The binder covers a mostly helical patch on a four-helix bundle copper-binding protein from Pseudomonadota, where nonpolar and charged side chains lie beside a glycine-containing loop.

Target sequence: MPGVRQTAALQGCIVDCLECYSLCKQEAMNRCLEAGGPHVRPDHFRLMDDCAGICRTAADFMLSSSSFYPKVCAVCAEICDACAQSCEDIGGMDDCARACRGCAQSCRRLELPPSRGQRFG

Starting minibinder, 90 residues: SERERLKRIVADATKNGGFEMLKELALRAPSDYDMLFFFVAVFKADIKRLKKKLKAAGGKDPEIKNKLKQAKKNYKRAKKTLKKYERPHQ

Modelled complex:
Amino acid sequence: MPGVRQTAALQGCIVDCLECYSLCKQEAMNRCLEAGGPHVRPDHFRLMDDCAGICRTAADFMLSSSSFYPKVCAVCAEICDACAQSCEDIGGMDDCARACRGCAQSCRRLELPPSRGQRFG
Amino acid sequence: SERERLKRIVADATKNGGFEMLKELALRAPSDYDMLFFFVAVFKADIKRLKKKLKAAGGKDPEIKNKLKQAKKNYKRAKKTLKKYERPHQ
Repeated sequence: MPGVRQTAALQGCIVDCLECYSLCKQEAMNRCLEAGGPHVRPDHFRLMDDCAGICRTAADFMLSSSSFYPKVCAVCAEICDACAQSCEDIGGMDDCARACRGCAQSCRRLELPPSRGQRFG
Repeated sequence: SERERLKRIVADATKNGGFEMLKELALRAPSDYDMLFFFVAVFKADIKRLKKKLKAAGGKDPEIKNKLKQAKKNYKRAKKTLKKYERPHQ
């Protein structure tokens, strides 16, 4: 049973990453393409794809208990913030921006490996 | 040429997967130029798809009409943006 080694903070981050992945992918492939204009600027569109990809990857590493998940979470947080900023700059993407900001916050709580004197919840 | 390579990629994707595969090409494009080239193809295919849907609905579905109007706008905008990436001296 792999779940006995996971904390509430880790489980919450996994959920946040999967939600962010799903929303970024859906927005890029559907809403952004339908809206056109600023929503399909190559820099924004690429950030949406980068964010979806890193969030899925971070979730995979956390689910597998990889010792590398804190490093992946650090990259994920940085990309999610950039994507959220791009969504905020364009406007009309409030749900995606909030999901990206929330995911980044969750990832930052996990980007440092736990020490022996510090335990998750 | 680079343009002829991209045209072949678009033609193959259109034949093998249509509108949905063209969207995936744009998402995974390795450069801004390639992405913009694929967006032109995506919006062109969307116009054709929506015209067929509108005809099948008797030409009167207001939701399809609105989507078609937006797709035409997106196509024109994408073509203008792509032209900015093409240099007249190349």

All structures and binding outcomes here are predictions from modelling, not measurements. Each variant alters the baseline, the best design so far, and its swaps carry forward only if it becomes the new baseline. Residues belong to the binder unless marked as the target's.

## Variant 1

Problem: In helix 3, M35 touches target P42 and F45, and F39 touches target L33, V40 and F45. Would you call M35I/F39L a stronger or weaker binder?

Solution: Weaker, by prediction. No reliable bound structure emerges, and neither swap can be blamed alone.

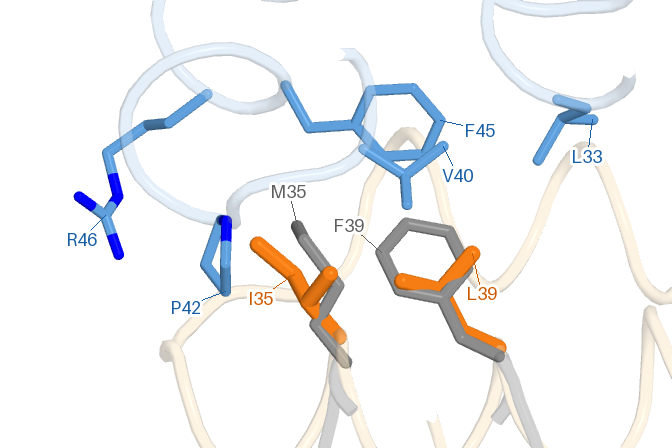
M35I/F39L near target L33, V40, P42, F45 and R46, with old side chains gray, new ones orange and target residues blue. Only one of the repeated predictions is pictured each time, with dashes for its possible hydrogen bonds; the text goes by what most predictions agree on, which may be fewer bonds.

## Variant 2

Problem: In helix 4, N66 makes no consistent contact and R77 rests against target G37. After N66R/R77E, how well does the binder bind?

Solution: Probably far better, and this becomes the baseline. R66 has no regular partner, E77 only grazes target G37, and L27 loses contact with target K25. These contacts do not explain the gain.

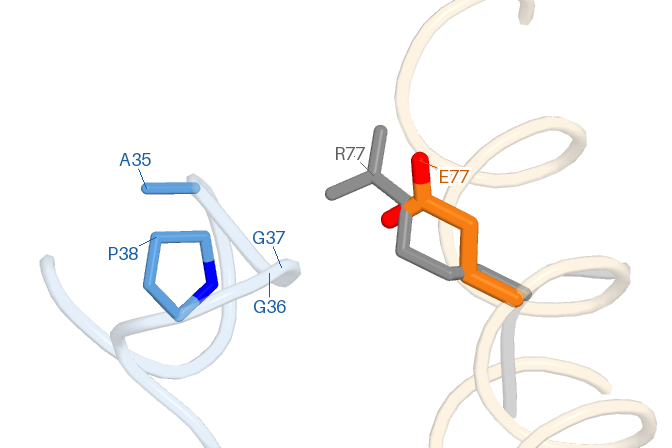
R77E near target A35, G36, G37 and P38.

## Variant 3

Problem: F39 lies against target L33, V40 and F45. What is the net effect of F39G?

Solution: A large predicted loss in binding, with no dependable placement on the target. Glycine has no side chain, so it probably leaves this nonpolar patch uncovered, and it may loosen helix 3.

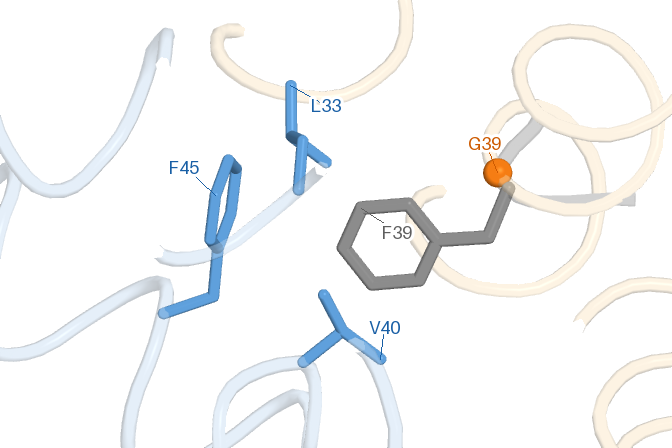
F39G laid onto the earlier pose, with target L33, V40 and F45.

## Variant 4

Problem: D32 in helix 3 touches target P42 and forms a salt bridge with target R46. N74 in helix 4 hydrogen-bonds to the backbone of target E34. What happens to binding with D32E/N74L?

Solution: It is predicted to fall steeply. The bound arrangement is uncertain, but leucine's side chain cannot hydrogen-bond, and the longer glutamate may misalign the salt bridge.

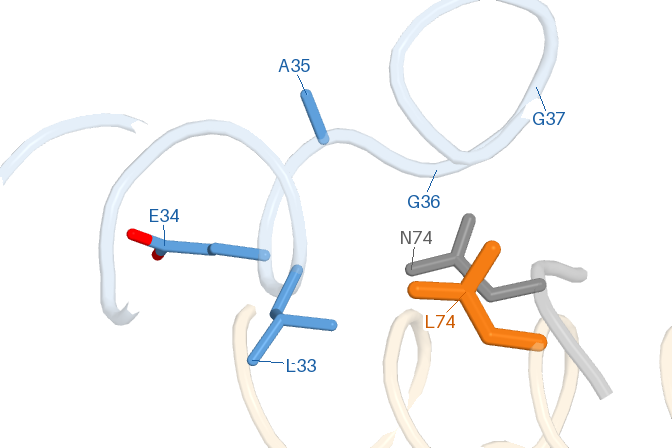
N74L beside target L33 through G37.

## Variant 5

Problem: A26 in helix 2 grazes target F45, while D32 meets target P42 and R46. Should A26F/D32L go into an affinity-maturation round?

Solution: No; it severely undermines predicted binding, and no convincing complex results. Leucine cannot keep the salt bridge, and phenylalanine may crowd the interface.

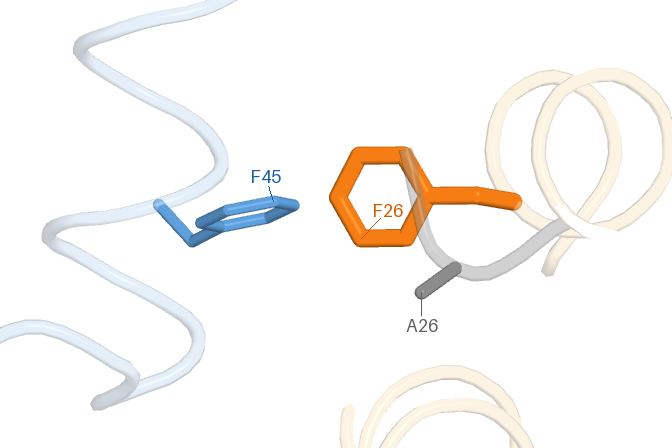
A26F overlaid on the earlier pose, with target F45.

## Variant 6

Problem: E24 in helix 2 touches target M29, and N74 bonds to the target backbone. True or false: E24W/N74Q binds less well than the baseline.

Solution: True; predicted binding is far weaker. The binder's placement is unresolved. Tryptophan may be too bulky, or glutamine too long for the backbone bond.

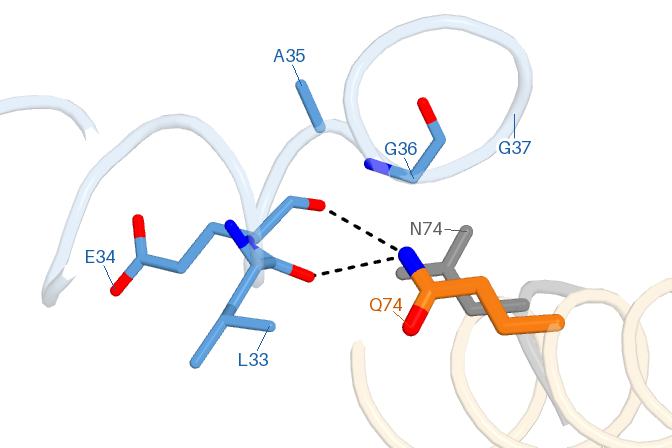
N74Q beside target L33 through G37.

## Variant 7

Problem: F19 and R28, both in helix 2, have no consistent target partners in the baseline. Would F19Y/R28N give a stronger or weaker binder?

Solution: Stronger, by prediction, so both swaps join the baseline. Neither new residue makes a lasting contact, leaving the gain unexplained.

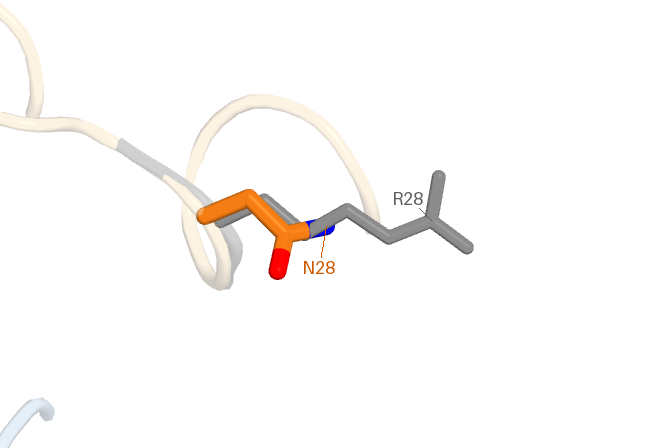
R28N, with no target residue near enough to draw.

## Variant 8

Problem: A29, in the loop between helices 2 and 3, brushes target R46. After A29L, how well does the binder bind?

Solution: Far less well, the model predicts. Leucine also only brushes target R46, while N74 loses a hydrogen bond to the backbone of target L33. The larger loop residue may shift how the binder sits.

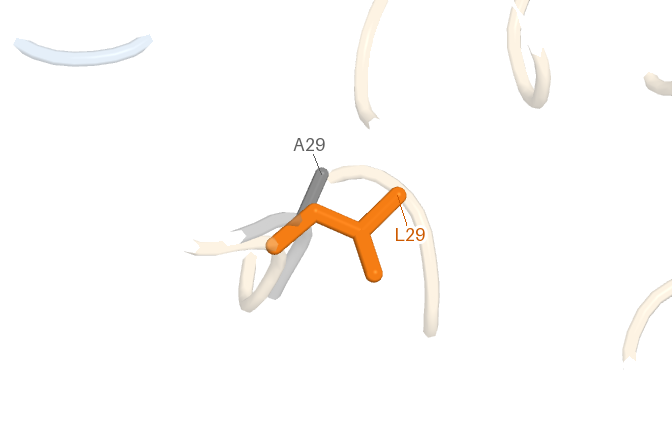
A29L, with no target residue near enough to draw.

## Variant 9

Problem: M35 contacts target P42 and F45, and F39 contacts target L33, V40 and F45. What is the net effect of M35Q/F39L?

Solution: A net loss in predicted binding. Q35 keeps only target F45 and L39 only target V40, although E24 gains a salt bridge to target K25 and L27 reaches target A28. Polar glutamine may suit this nonpolar spot poorly.

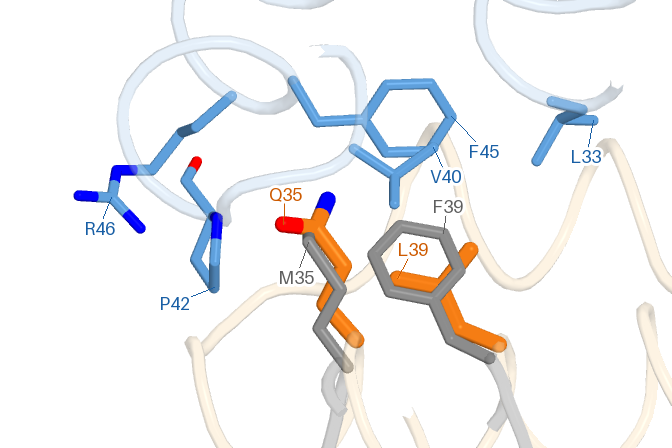
M35Q/F39L near target L33, V40, P42, F45 and R46.

## Variant 10

Problem: V42 in helix 3 lightly touches target L33, and E77 skims target G37. What happens to binding with V42N/E77L?

Solution: It is expected to drop sharply, and the modelled complex is unreliable. Asparagine may disturb nonpolar packing, or E77's charge may matter.

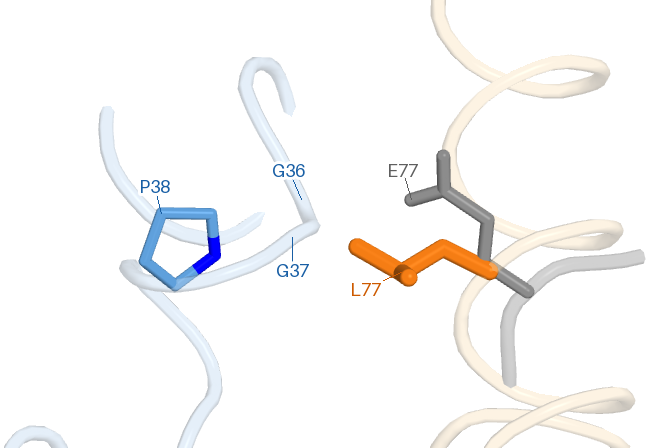
E77L laid onto the earlier pose, with target G36, G37 and P38.

## Variant 11

Problem: L27 in helix 2 rests on target M29, F45 and D49, and F39 on target L33, V40 and F45. Should L27M/F39L go into affinity maturation?

Solution: Optional; predicted binding is about the same, and the baseline stays. M27 keeps leucine's partners and adds target A28, while L39 touches only target V40. The swaps may offset each other.

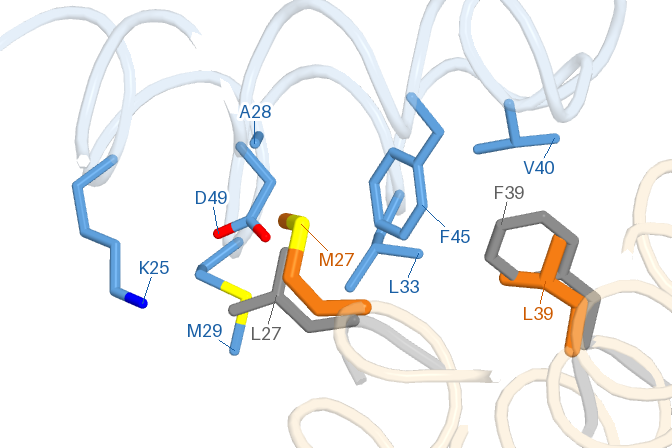
L27M/F39L near target K25, A28, M29, L33, V40, F45 and D49.

## Variant 12

Problem: F39 spans target L33, V40 and F45. True or false: F39L alone binds less well than the baseline.

Solution: False; it is predicted to bind better and becomes the baseline. L39 retains only target V40, but E24 gains a salt bridge to target K25 and L27 meets target A28. The smaller side chain may let helix 2 settle closer. By comparison, M35Q and L27M each appear costly alongside L39, as may M35I, tested on an older baseline.

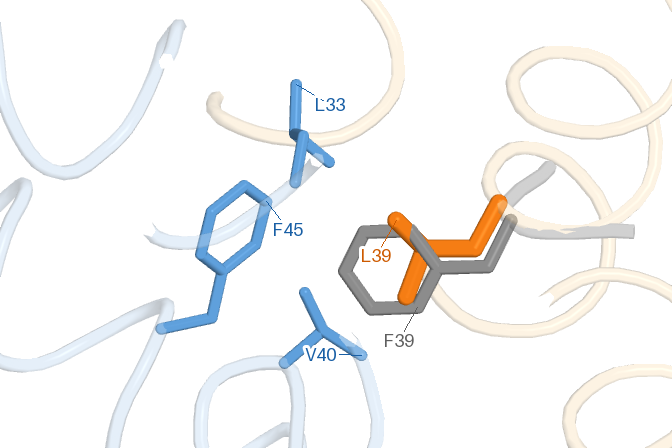
F39L near target L33, V40 and F45.

## Variant 13

Problem: A26 grazes target F45, and N74 hydrogen-bonds to the backbone of target L33 and E34. Is A26K/N74M a stronger or weaker binder?

Solution: Much weaker, by prediction, with no trustworthy bound structure. Methionine cannot replace the amide's bonds, and lysine may bring charge too near a nonpolar ring.

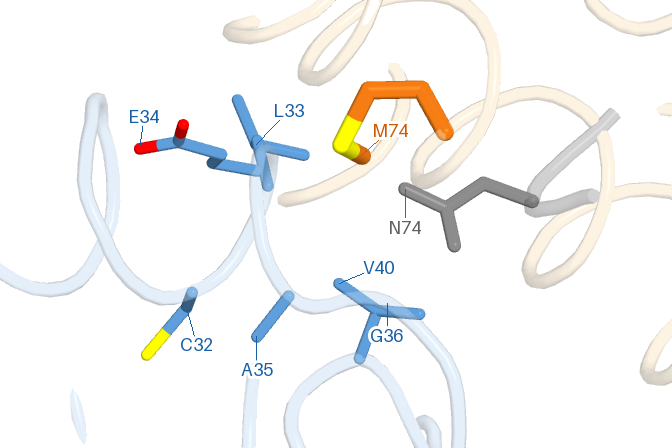
N74M overlaid on the earlier pose, with target C32 through G36 and V40.

## Variant 14

Problem: A29 brushes target R46, and Q70 in helix 4 hydrogen-bonds to the backbone of target A35. After A29L/Q70R, how well does the binder bind?

Solution: Far less well in the model, which cannot place it reliably. A29L is already damaging alone, so the role of Q70R is unknown.

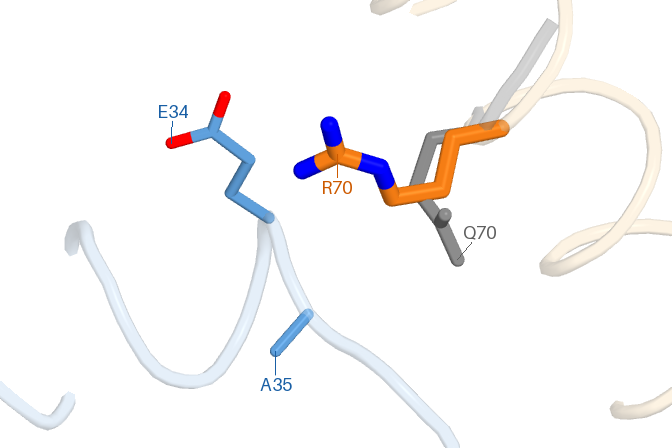
Q70R laid onto the earlier pose, with target E34 and A35.

## Variant 15

Problem: N28 just reaches target D49, and P88 in helix 4 has no regular contact. What is the net effect of N28K/P88E?

Solution: A net gain in predicted binding, and both swaps enter the baseline. K28 lies against target D49 and forms a salt bridge with it, despite the like charge of nearby target K25. E88 finds no steady partner. The bridge is a plausible cause, though neither swap is tested alone.

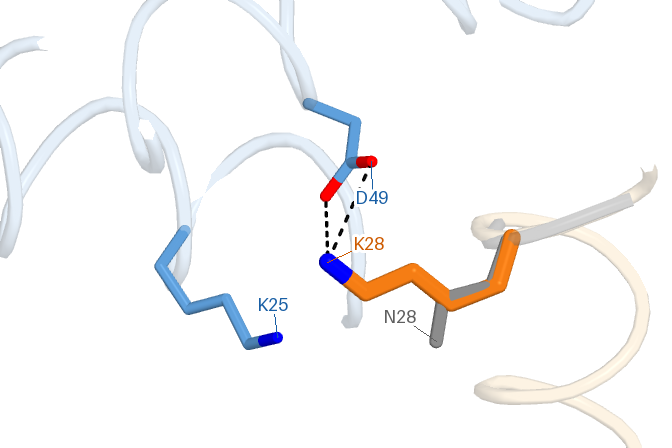
N28K near target K25 and D49.

## Variant 16

Problem: A29 skims target R46, and L36 in helix 3 sits on target P42. What happens to binding with A29Q/L36W?

Solution: It is predicted to go far down. Q29 still skims target R46 and W36 adds target V40, but M35 loses a contact with target R46. Extra bulk at either position may displace helix 3.

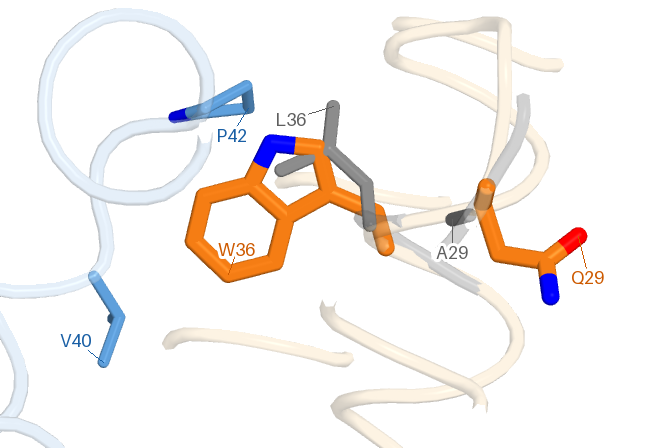
A29Q/L36W with target V40 and P42.

## Variant 17

Problem: L27 touches target A28, M29, F45 and D49, and K67 in helix 4 forms a salt bridge with target E34. Should L27K/K67Q go into affinity maturation?

Solution: No; predicted binding suffers greatly. K27 loses target A28 and sits near the like-charged target K25, while Q67 gives up the bridge. K23 loses its hydrogen bond to the backbone of target M29, and E24 loses target K25 and M29. Repulsion and lost charge pairs may both contribute.

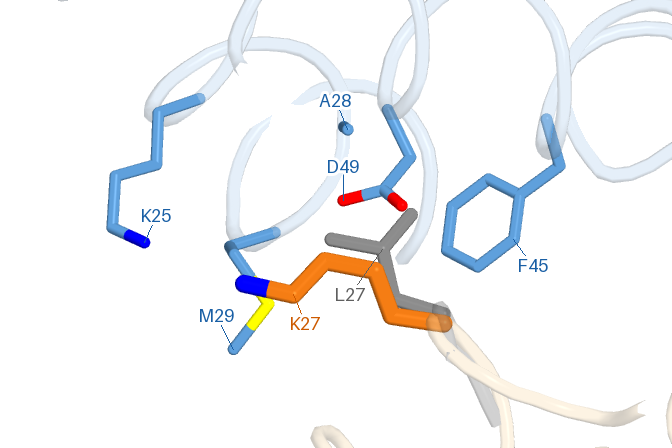
L27K near target K25, A28, M29, F45 and D49.

## Variant 18

Problem: A26 lightly touches target F45, and N74 bonds to the backbone of target L33 and E34. True or false: A26L/N74R binds less well than the baseline.

Solution: True, by a wide predicted margin. L26 presses on target F45, and R74 keeps the backbone bonds while lying against target E34 and G36. However, L27 loses target A28, K28 no longer lies against target D49, and Q70 loses its bond to target A35. The larger residues may prop the interface open.

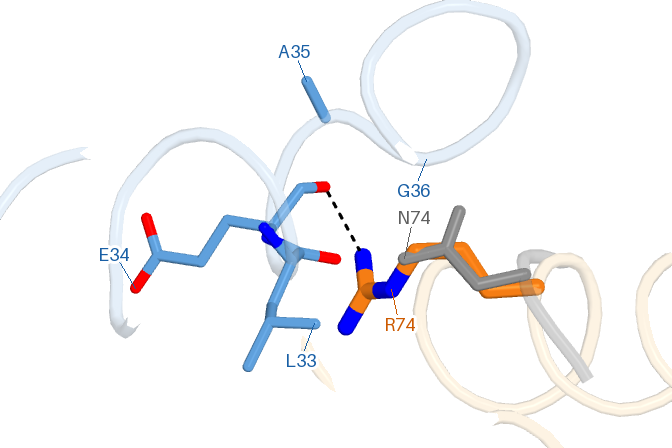
N74R beside target L33 through G36.

## Variant 19

Problem: D32 touches target P42 and pairs with target R46. Would D32Y give a stronger or weaker binder?

Solution: Weaker, by prediction. Y32 lies against target P42 and D43, and the backbone of A29 gains a hydrogen bond to target R46. These contacts apparently fail to repay the lost salt bridge.

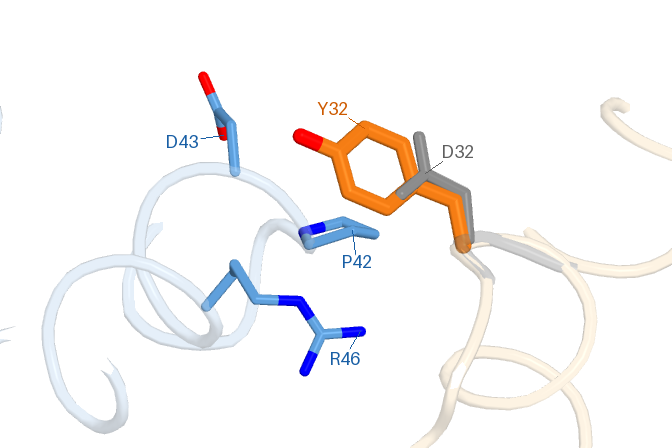
D32Y near target P42, D43 and R46.

## What the target wants

The best design is variant 15, carrying F19Y/R28K/F39L/N66R/R77E/P88E. It has a confidently modelled interface and is predicted to bind far better than the start.

Final sequence: SERERLKRIVADATKNGGYEMLKELALKAPSDYDMLFFLVAVFKADIKRLKKKLKAAGGKDPEIKRKLKQAKKNYKEAKKTLKKYEREHQ

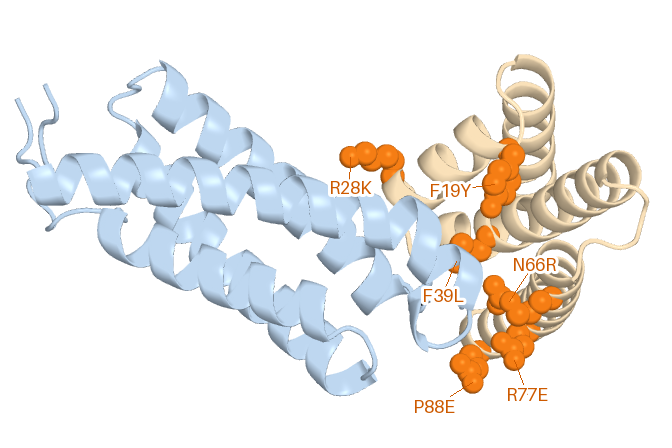
The final complex, with the target pale blue, the binder pale orange and side chains changed from the start as orange spheres.

The predictions favor a nonpolar center, with L27, M35, L36, L39, V42 and F43 covering target A28, M29, L33, V40, P42 and F45. Fit seems to matter more than size: leucine beats phenylalanine at position 39, while glycine fares far worse.

Around that center, the favored design pairs charges: E24 with target K25, K28 with target D49, D32 with target R46, and K67 with target E34. K23, Q70 and N74 hydrogen-bond to the target backbone. Every variant replacing N74 fares far worse, though each includes another swap. N66R/R77E is worth keeping as a pair, even without an explanation from contacts.

The predictions argue against enlarging A29, putting glutamine at position 35 or removing the charge of D32. Paired swaps also suggest, less firmly, avoiding bulk at positions 26 and 36 and positive charge at position 27.